Designing a minibinder for a Sey1/RHD3-like helix bundle

The target is a Sey1/RHD3-like three-helix bundle domain-containing protein from the NPAAA clade.

Target sequence: MLGHIRSGTLDKVKEAFDKALKGGDGFSVVANNCIRSCMVQFYEACTDVVIEQTNWDTSKVREKLLRDIDGHVAIVRATKISELTSSYEVCL

Starting binder sequence: PKISLKEVYELLFNIDKNYNFEGFSSELKEEAEKLKNVLNSGKDKDEEIKALIVKLISEFEKSISEKEKGKISKTIAETLKLAIKLLKAILKQ

In silico complex, binder last:
């Protein structure tokens, strides 16, 4: 159940992040908005589920989601750095 | 083409605490802040900008060497190596 919420949130946020980067905003702004949105969407999806804190620990799933979106952002940053590097090398 | 150095700065240095280079030396942070200030002031300082880029490359190289000895964030080290390559390409302009 939490695994479905995590993966569903991750997929939606990854798609929105990739699309937002095409819109011309700075990378840092888009990345920060993406992470905040990811955490809010996860929280909202979890509110529809009755979860006892003593019986179910949502914090581990939340931390994994944060690591997963951080990892995606890091991959995209590396790709962007490589693209900019190639642009400078081609223009020479 | 004109690739904005401000865009390069934003890509390499997050202003959000979650993605800042907070694990890096105070020297690296100081040089990054100097570059940010020069870019914002912003103009006819090409030689100063080039000098800051050279110094940032040196600081990134030091960070990679020191972290490989003590502790390794593989993702951070890979990102720094790519950043160094980008900064060197900019200097060749």
């Amino acid at each position: 159940m939490l695994g479905h919420i995590r993966s569903g949130t991750l997929d939606k946020v990854k798609e929105a992040f990739d699309k937002a980067l095409k819109g011309g905003d700075g990378f840092s702004v888009v990345a920060n908005n993406c992470i905040r949105s990811c955490m809010v969407q996860f929280y909202e999806a979890c509110t529809d589920v009755v979860i006892e804190q003593t019986n179910w620990d949502t914090s581990k799933v939340r931390e994994k989601l944060l690591r997963d979106i951080d990892g995606h952002v890091a991959i995209v940053r590396a790709t962007k750095i490589s693209e900019l590097t190639s642009s400078y090398e081609v223009c020479l | 083409p004109k690739i904005s150095l401000k865009e390069v700065y934003e890509l390499l240095f997050n202003i959000d605490k979650n993605y800042n280079f907070e694990g890096f030396s105070s020297e690296l942070k100081e040089e990054a802040e100097k570059l940010k200030n020069v870019l914002n002031s912003g103009k006819d300082k090409d030689e100063e900008i080039k000098a800051l880029i050279v110094k940032l490359i040196s600081e990134f190289e030091k960070s990679i060497s020191e972290k490989e000895k003590g502790k390794i964030s593989k993702t951070i080290a890979e990102t720094l190596k790519l950043a160094i390559k980008l900064l060197k390409a900019i200097l060749k302009q």

All structures and binding outcomes here are computer predictions, not measurements.

Is the binder predicted to bind better with p.Pro1Ser, p.Glu10Asp and p.Asn14Gly? In the starting design, Pro1 has no lasting contact, the Glu10 backbone hydrogen-bonds to target Ser28, and Asn14 grazes target Ser28 and Arg77.

Prediction: Yes, better, and this candidate becomes the best design so far. Asp10 hydrogen-bonds to target Ser28 and to the backbone of Phe27 and Ser28. The Gly14 backbone bonds to target Asn32, and binder Ile15 settles against target Phe27. The short aspartate probably suits those backbone groups, though no substitution is tested alone.

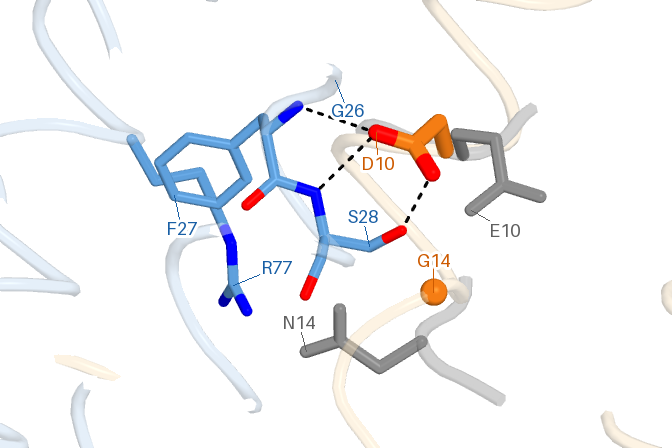
Close-up of p.Glu10Asp and p.Asn14Gly, with old side chains gray, new ones orange, and target Gly26, Phe27, Ser28 and Arg77 blue. Each close-up shows one of several predicted models, with close polar atoms joined by dashes; the text counts only contacts that most of the models share.

Would a candidate with p.Leu11Phe, p.Ile15Glu and p.Leu82Val be expected to outcompete the best design so far? Leu11, in binder helix 1, nestles among target Phe27, Arg77, Lys80 and Ile81. Loop residue Ile15 meets target Phe27 and Ala31, and Leu82, in helix 4, meets target Ala78 and Ile81.

Prediction: No, it would plausibly lose by a wide margin. No reliable bound arrangement emerges. Crowding at position 11, a charge beside nonpolar residues and a shorter reach at position 82 could each contribute.

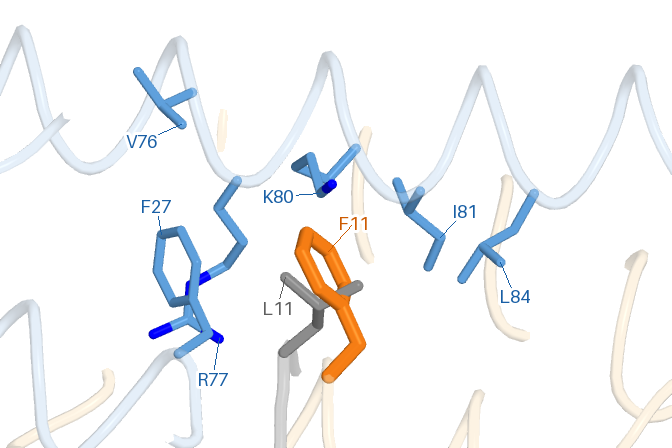
The p.Leu11Phe site, with target Phe27, Arg77, Lys80, Ile81 and Leu84.

On a budget that covers only predicted improvements, do p.Glu7Gln and p.Leu11Gly qualify? Glu7, in helix 1, brushes target Leu84, while Leu11 fills the space by target Phe27 and Ile81.

Prediction: They don't; expected binding falls sharply, and the binder cannot be placed with confidence. Glycine removes the packing side chain and tends to loosen helices, making it the likelier cause.

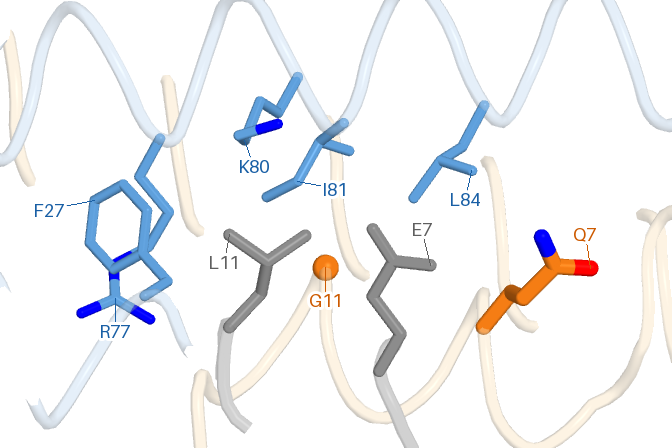
The p.Leu11Gly and p.Glu7Gln sites, with target Phe27, Ile81 and Leu84.

Is modelled binding better with p.Asp16Val, p.Ala89Tyr, p.Ile90Leu and p.Lys92Gln? Asp16 rests against target Asn32 and bonds to it through its backbone. In helix 4, Ala89 skims target Thr85, Tyr88 and Glu89, Ile90 leans on target Tyr88, and Lys92 has no regular partner.

Prediction: No, far worse, with no dependable complex. Tyrosine may be too large for position 89, but the other substitutions cannot be cleared.

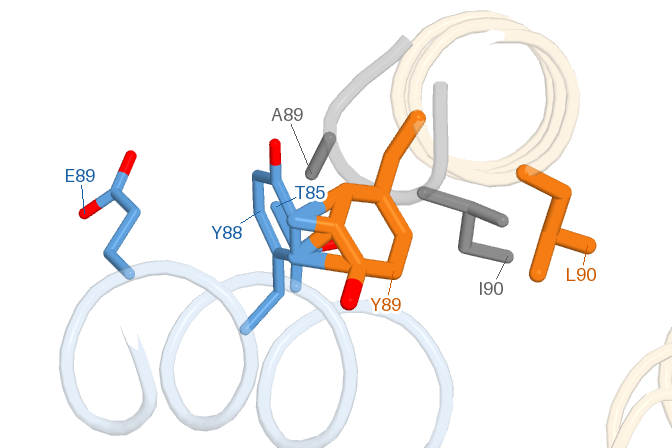
The p.Ala89Tyr and p.Ile90Leu sites, with target Thr85, Tyr88 and Glu89.

Would p.Asp10Ala with p.Asn18Asp be predicted to outcompete the best design so far? Asp10 hydrogen-bonds to target Phe27 and Ser28, while loop residue Asn18 makes no consistent contact.

Prediction: Plausibly not; they look evenly matched, and neither substitution is kept. Ala10 loses the hydrogen bonds, but salt bridges join binder Asp18 to target Arg77 and binder Lys17 to target Asp70. The gains may offset the loss.

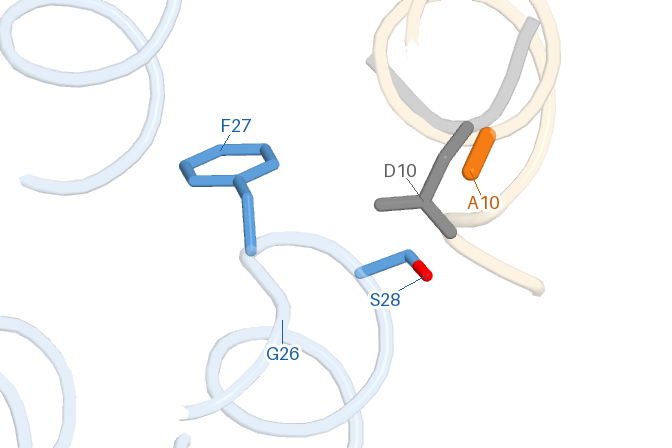
The p.Asp10Ala site, with target Gly26, Phe27 and Ser28.

If only a predicted gain in binding earns a place, does a candidate with p.Ile3Pro, p.Leu11Val, p.Tyr19Arg and p.Ala89Val qualify? In the best design so far, loop residues Ile3 and Tyr19 lack stable contacts. Leu11 touches target Phe27, Arg77, Lys80 and Ile81, and Ala89 skims target Thr85, Tyr88 and Glu89.

Prediction: It qualifies; modelled binding goes up, and all four are carried forward. Pro3 lies against target Leu84, Ser87 and Tyr88, with a backbone hydrogen bond to Tyr88. Val11 fits against target Phe27, Lys80 and Leu84, and Val89 against target Tyr88 and Glu89. Arg19 meets target Ile35 and forms a salt bridge with target Asp70. Binder Lys2 and Val8 also reach target Tyr88, although Gly14 loses its bond to target Asn32. Enclosing the tyrosine ring and pairing the charges probably both help.

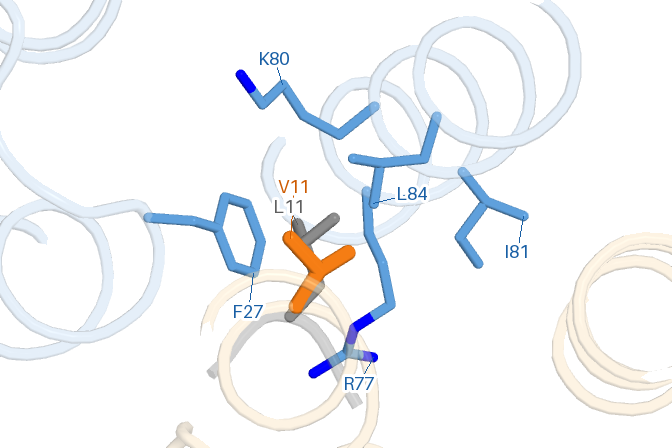
The p.Leu11Val site, with target Phe27, Arg77, Lys80, Ile81 and Leu84.

Is the binder expected to do better with p.Ile15Val, p.Arg19Lys and p.Phe21Tyr? Among these loop residues, Ile15 contacts target Phe27 and Ala31, Arg19 target Ile35 and Asp70, and Phe21 target Arg77.

Prediction: No, about the same, so the candidate is set aside. Val15 retains its neighbors and adds target Ser28, Lys19 loses the salt bridge, and Tyr21 disengages. That bridge therefore seems dispensable here.

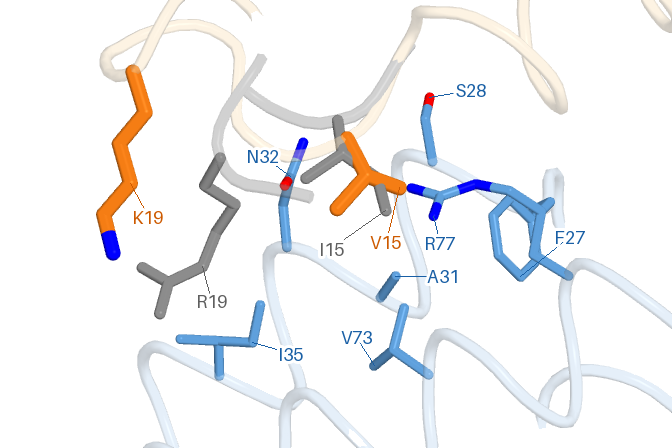
The p.Ile15Val and p.Arg19Lys sites, with target Phe27, Ser28, Ala31 and Ile35.

Would p.Lys2Asp, p.Asp10Glu, p.Phe21Tyr and p.Gln93Tyr together be expected to beat the best design so far? Lys2 touches target Tyr88 and Cys91, Asp10 bonds to target Phe27 and Ser28, and Phe21 rests on target Arg77. Terminal Gln93 meets target Tyr88 and Leu92, bonding to the former's backbone.

Prediction: No, this candidate would plausibly lose. Asp2 and Glu10 keep only glancing contacts, and binder Pro3 loses target Leu84 and its bond to target Tyr88. Tyr21 hydrogen-bonds to target Arg77 and Tyr93 adds target Cys91, apparently too little to compensate.

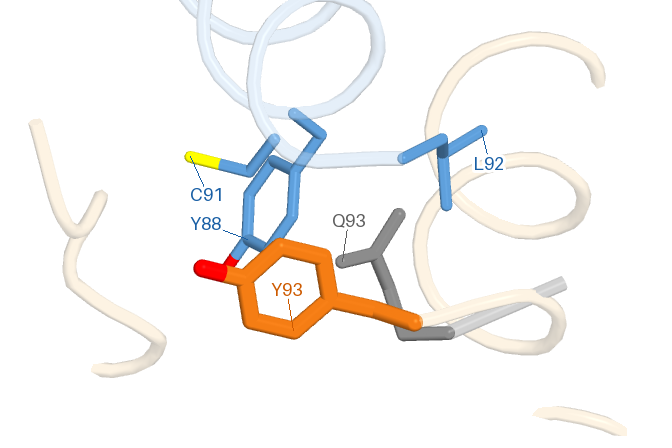
The p.Gln93Tyr site, with target Tyr88, Cys91 and Leu92.

With funds only for binders predicted to be stronger, do p.Arg19Ser, p.Asn20Asp and p.Ile90Val qualify? Arg19 engages target Ile35 and Asp70, neighboring Asn20 grazes target Arg77, and Ile90 touches target Tyr88.

Prediction: They don't; computed binding is flat. Ser19 gives up the salt bridge, Asp20 makes one with target Arg77, and Val90 still reaches target Tyr88. One charge pair may stand in for the other.

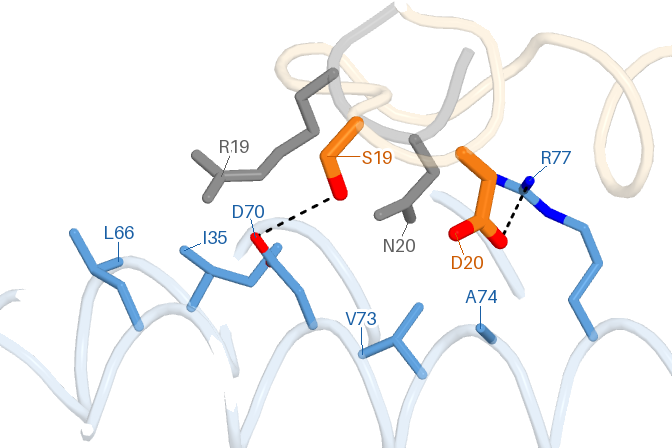
The p.Arg19Ser and p.Asn20Asp sites, with target Ile35, Asp70 and Arg77.

Does computed binding improve with p.Glu7Phe, p.Val11Leu, p.Arg19Glu and p.Gln93Asn? Glu7 lies on target Leu84, and Val11 on target Phe27, Lys80 and Leu84. Arg19 pairs with target Asp70, and Gln93 meets target Tyr88 and Leu92.

Prediction: No, it gets worse. Phe7 and Leu11 both fit against the target, but Glu19 has no lasting partner, Asn93 only brushes target Tyr88, and binder Val8 leaves that ring. Repulsion from target Asp70 and looser packing around Tyr88 are plausible causes.

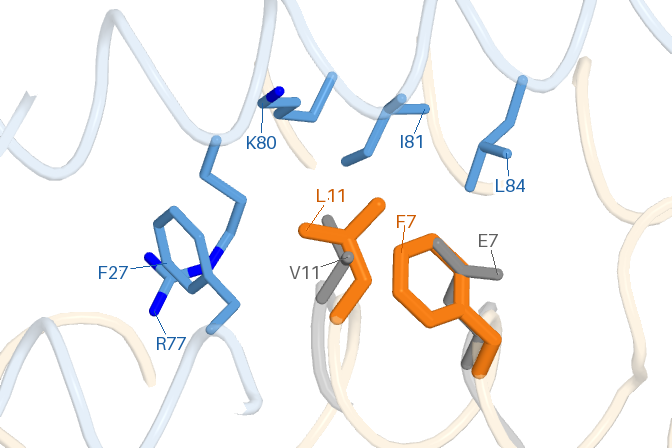
The p.Val11Leu and p.Glu7Phe sites, with target Phe27, Lys80, Ile81 and Leu84.

Would a candidate with p.Lys2Trp and p.Asp16Thr be predicted to outcompete the best design so far? Lys2 lies along target Tyr88 and Cys91, and the Asp16 backbone bonds to target Asn32.

Prediction: Plausibly not; the two look level, and nothing is carried forward. Trp2 keeps target Tyr88 but not Cys91, and Thr16 loses the hydrogen bond. The lost contacts appear to matter little.

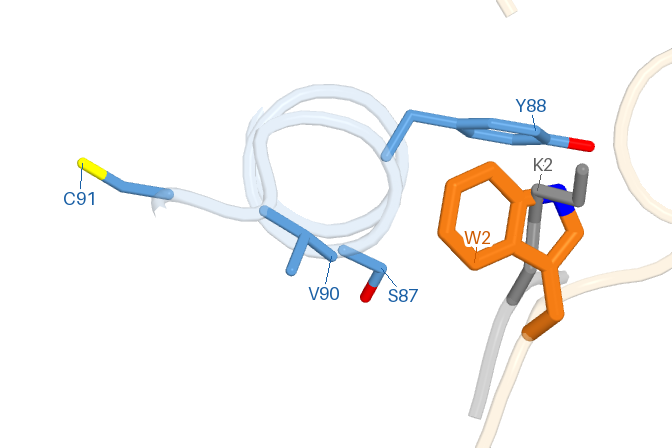
The p.Lys2Trp site, with target Ser87, Tyr88, Val90 and Cys91.

Do p.Phe21Tyr, p.Lys85Phe and p.Leu86Glu merit a budget reserved for better predicted binding? Phe21 touches target Arg77. In helix 4, Lys85 meets target Thr85, and Leu86 sits among target Ile81, Leu84, Thr85 and Tyr88.

Prediction: They don't; expected binding drops steeply, leaving no trustworthy arrangement to inspect. The likeliest explanation is the cost of burying glutamate in a mostly nonpolar patch, though its effect is not isolated.

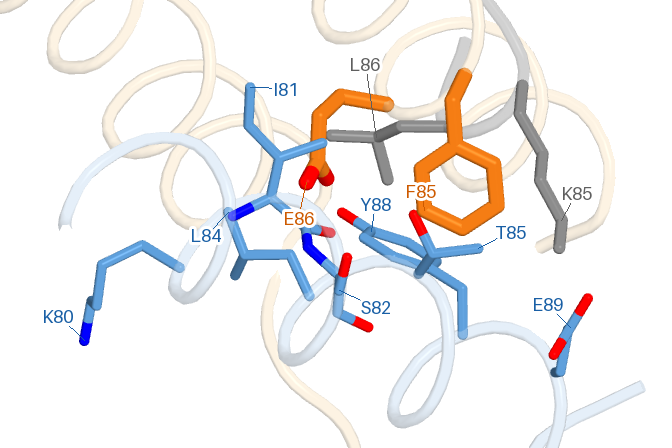
The p.Leu86Glu and p.Lys85Phe sites, laid onto the earlier design's pose, with target Ile81, Leu84, Thr85 and Tyr88.

Is the binder predicted to bind better with p.Lys17Pro, p.Phe21Glu, p.Glu30Lys and p.Glu31Gln? Phe21 rests on target Arg77. Binder Lys17, in the loop, and Glu30 and Glu31, in helix 2, have no persistent target contact.

Prediction: Yes, better, and all four join the best design so far. None of the new residues consistently touches the target, so contacts do not explain the gain. Proline might stiffen the loop.

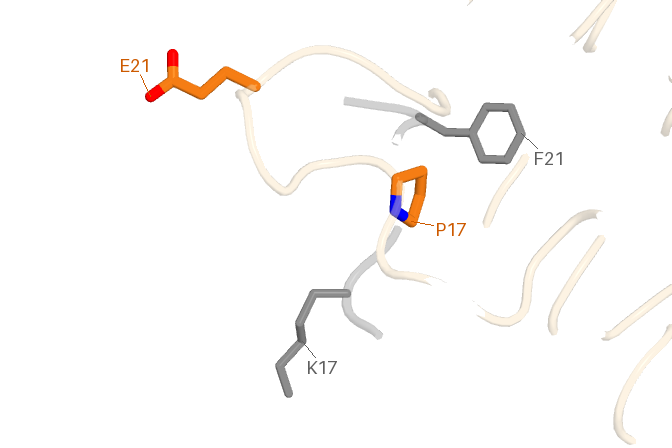
The p.Phe21Glu and p.Lys17Pro sites, with the old binder laid onto the new pose and no target residue near enough to draw.

Would p.Glu22Leu with p.Thr79Leu be expected to win out over the best design so far? Loop residue Glu22 has no regular partner, and Thr79, in helix 4, just reaches target Arg77 and Ile81.

Prediction: Yes, plausibly it would, and both are kept. Leu22 rests against target Arg77, and Leu79 covers target Ala74, Arg77 and Ile81. Binder Arg19 gains target Leu66, while Lys2 and Leu82 lose target Cys91 and Ile81, respectively. The new leucines probably bury more nonpolar surface, including the arginine's hydrocarbon stem.

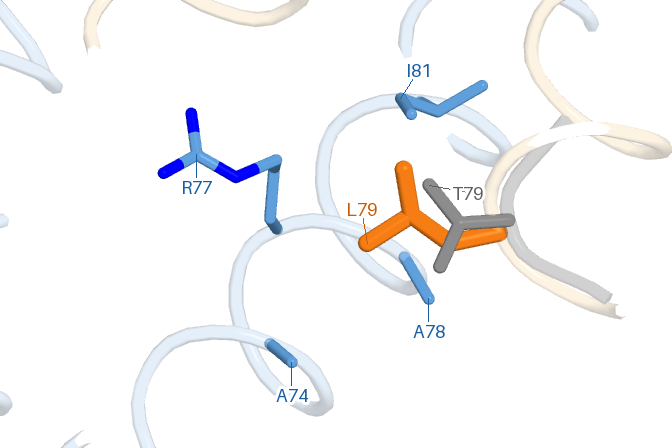
The p.Thr79Leu site, with target Ala74, Arg77, Ala78 and Ile81.

If the budget allows only computed gains in binding, do p.Ser1Ala, p.Leu5Phe and p.Leu79Phe qualify? Ser1 grazes target Cys91, Leu5 in helix 1 grazes target Tyr88, and Leu79 covers target Ala74, Arg77 and Ile81.

Prediction: They don't; modelled binding is far weaker. Ala1 and Phe5 remain peripheral. Phe79 loses target Ala74 and binder Leu22 leaves target Arg77, although binder Val11 and Leu82 gain target Ile81. The rigid ring may fit this spot less well than leucine.

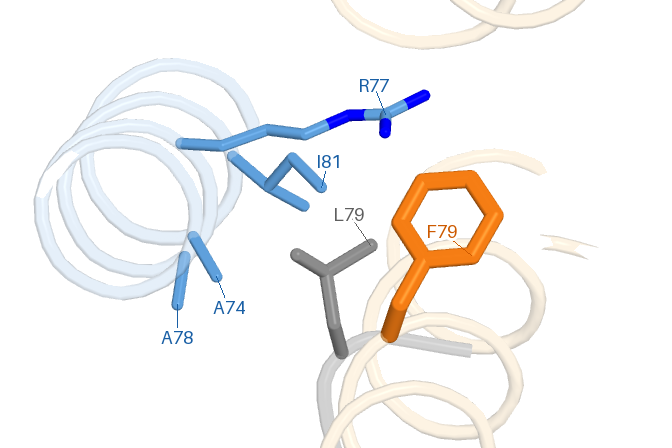
The p.Leu79Phe site, with target Ala74, Arg77, Ala78 and Ile81.

Is predicted binding better with p.Ser4Thr, p.Leu12Ala, p.Thr75Asp and p.Leu86Gln? Loop residue Ser4 brushes target Tyr88, and Thr75 in helix 4 brushes target Ala74. Leu12 in helix 1 contacts target Ile81, and Leu86 contacts target Ile81, Leu84, Thr85 and Tyr88.

Prediction: No, far worse, and no convincing complex appears. Shrinking one leucine and making another polar probably strips the hydrophobic cover from target Ile81.

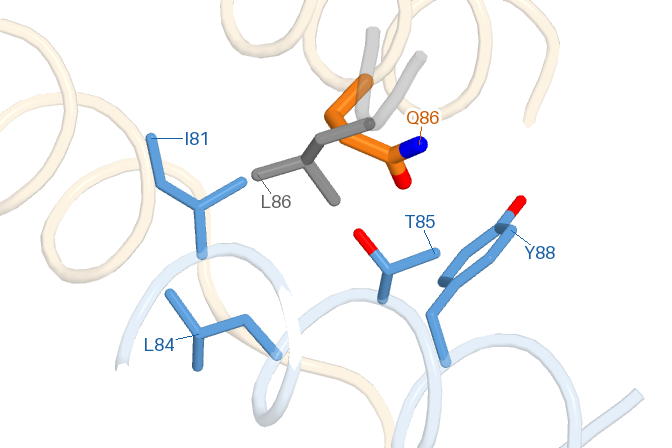
The p.Leu86Gln site, with target Ile81, Leu84, Thr85 and Tyr88.

Would a candidate with p.Asp10Glu, p.Val11Leu, p.Ile57Val and p.Leu79Thr be expected to outcompete the best design so far? Asp10 bonds to target Phe27 and Ser28, Val11 meets target Phe27, Lys80 and Leu84, and Leu79 covers target Ala74, Arg77 and Ile81. Ile57, in helix 3, makes no stable target contact.

Prediction: No, it would plausibly lose heavily. Glu10 still bonds to target Ser28 but loses the backbone bonds, and Thr79 makes only faint contact. These losses seem to outweigh the extra packing of Leu11 against target Arg77 and Ile81.

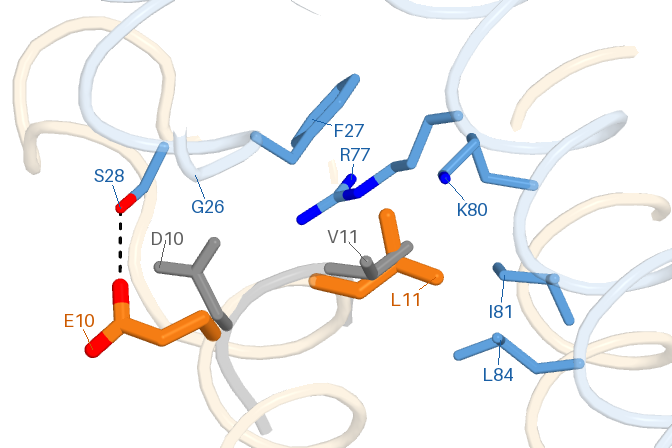
The p.Val11Leu and p.Asp10Glu sites, with target Phe27, Ser28, Arg77 and Ile81.

The overall best is the candidate that adds p.Glu22Leu and p.Thr79Leu to the substitutions kept before it, and it is predicted to bind far better than the starting design.

Final binder sequence: SKPSLKEVYDVLFGIDPNRNELGFSSELKKQAEKLKNVLNSGKDKDEEIKALIVKLISEFEKSISEKEKGKISKTIAELLKLAIKLLKVILKQ

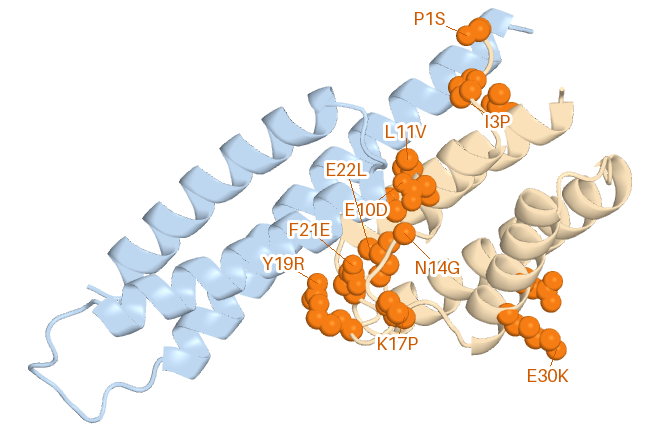
The whole final complex, with the target pale blue, the binder pale orange and side chains that differ from the start as orange spheres.

The predictions favor a binder that covers the target helix from Ala74 to Tyr88 with aliphatic side chains: valine at binder position 11 and leucine at 12, 22, 79, 82 and 86. They also favor surrounding target Tyr88 with binder Pro3, Val8, Val89 and Ile90. Among the polar contacts, binder Asp10 suits the target backbone at Phe27 and Ser28, and binder Glu7 and Arg19 pair with target Lys80 and Asp70, respectively. Asp10 and Arg19 look replaceable when other contacts compensate.

The predictions disfavor candidates with a polar or charged residue at binder position 86, glycine or phenylalanine at 11, phenylalanine or threonine at 79, tyrosine at 89, or glutamate at 10 or 19. Because every substitution comes with others, each of these preferences remains an inference.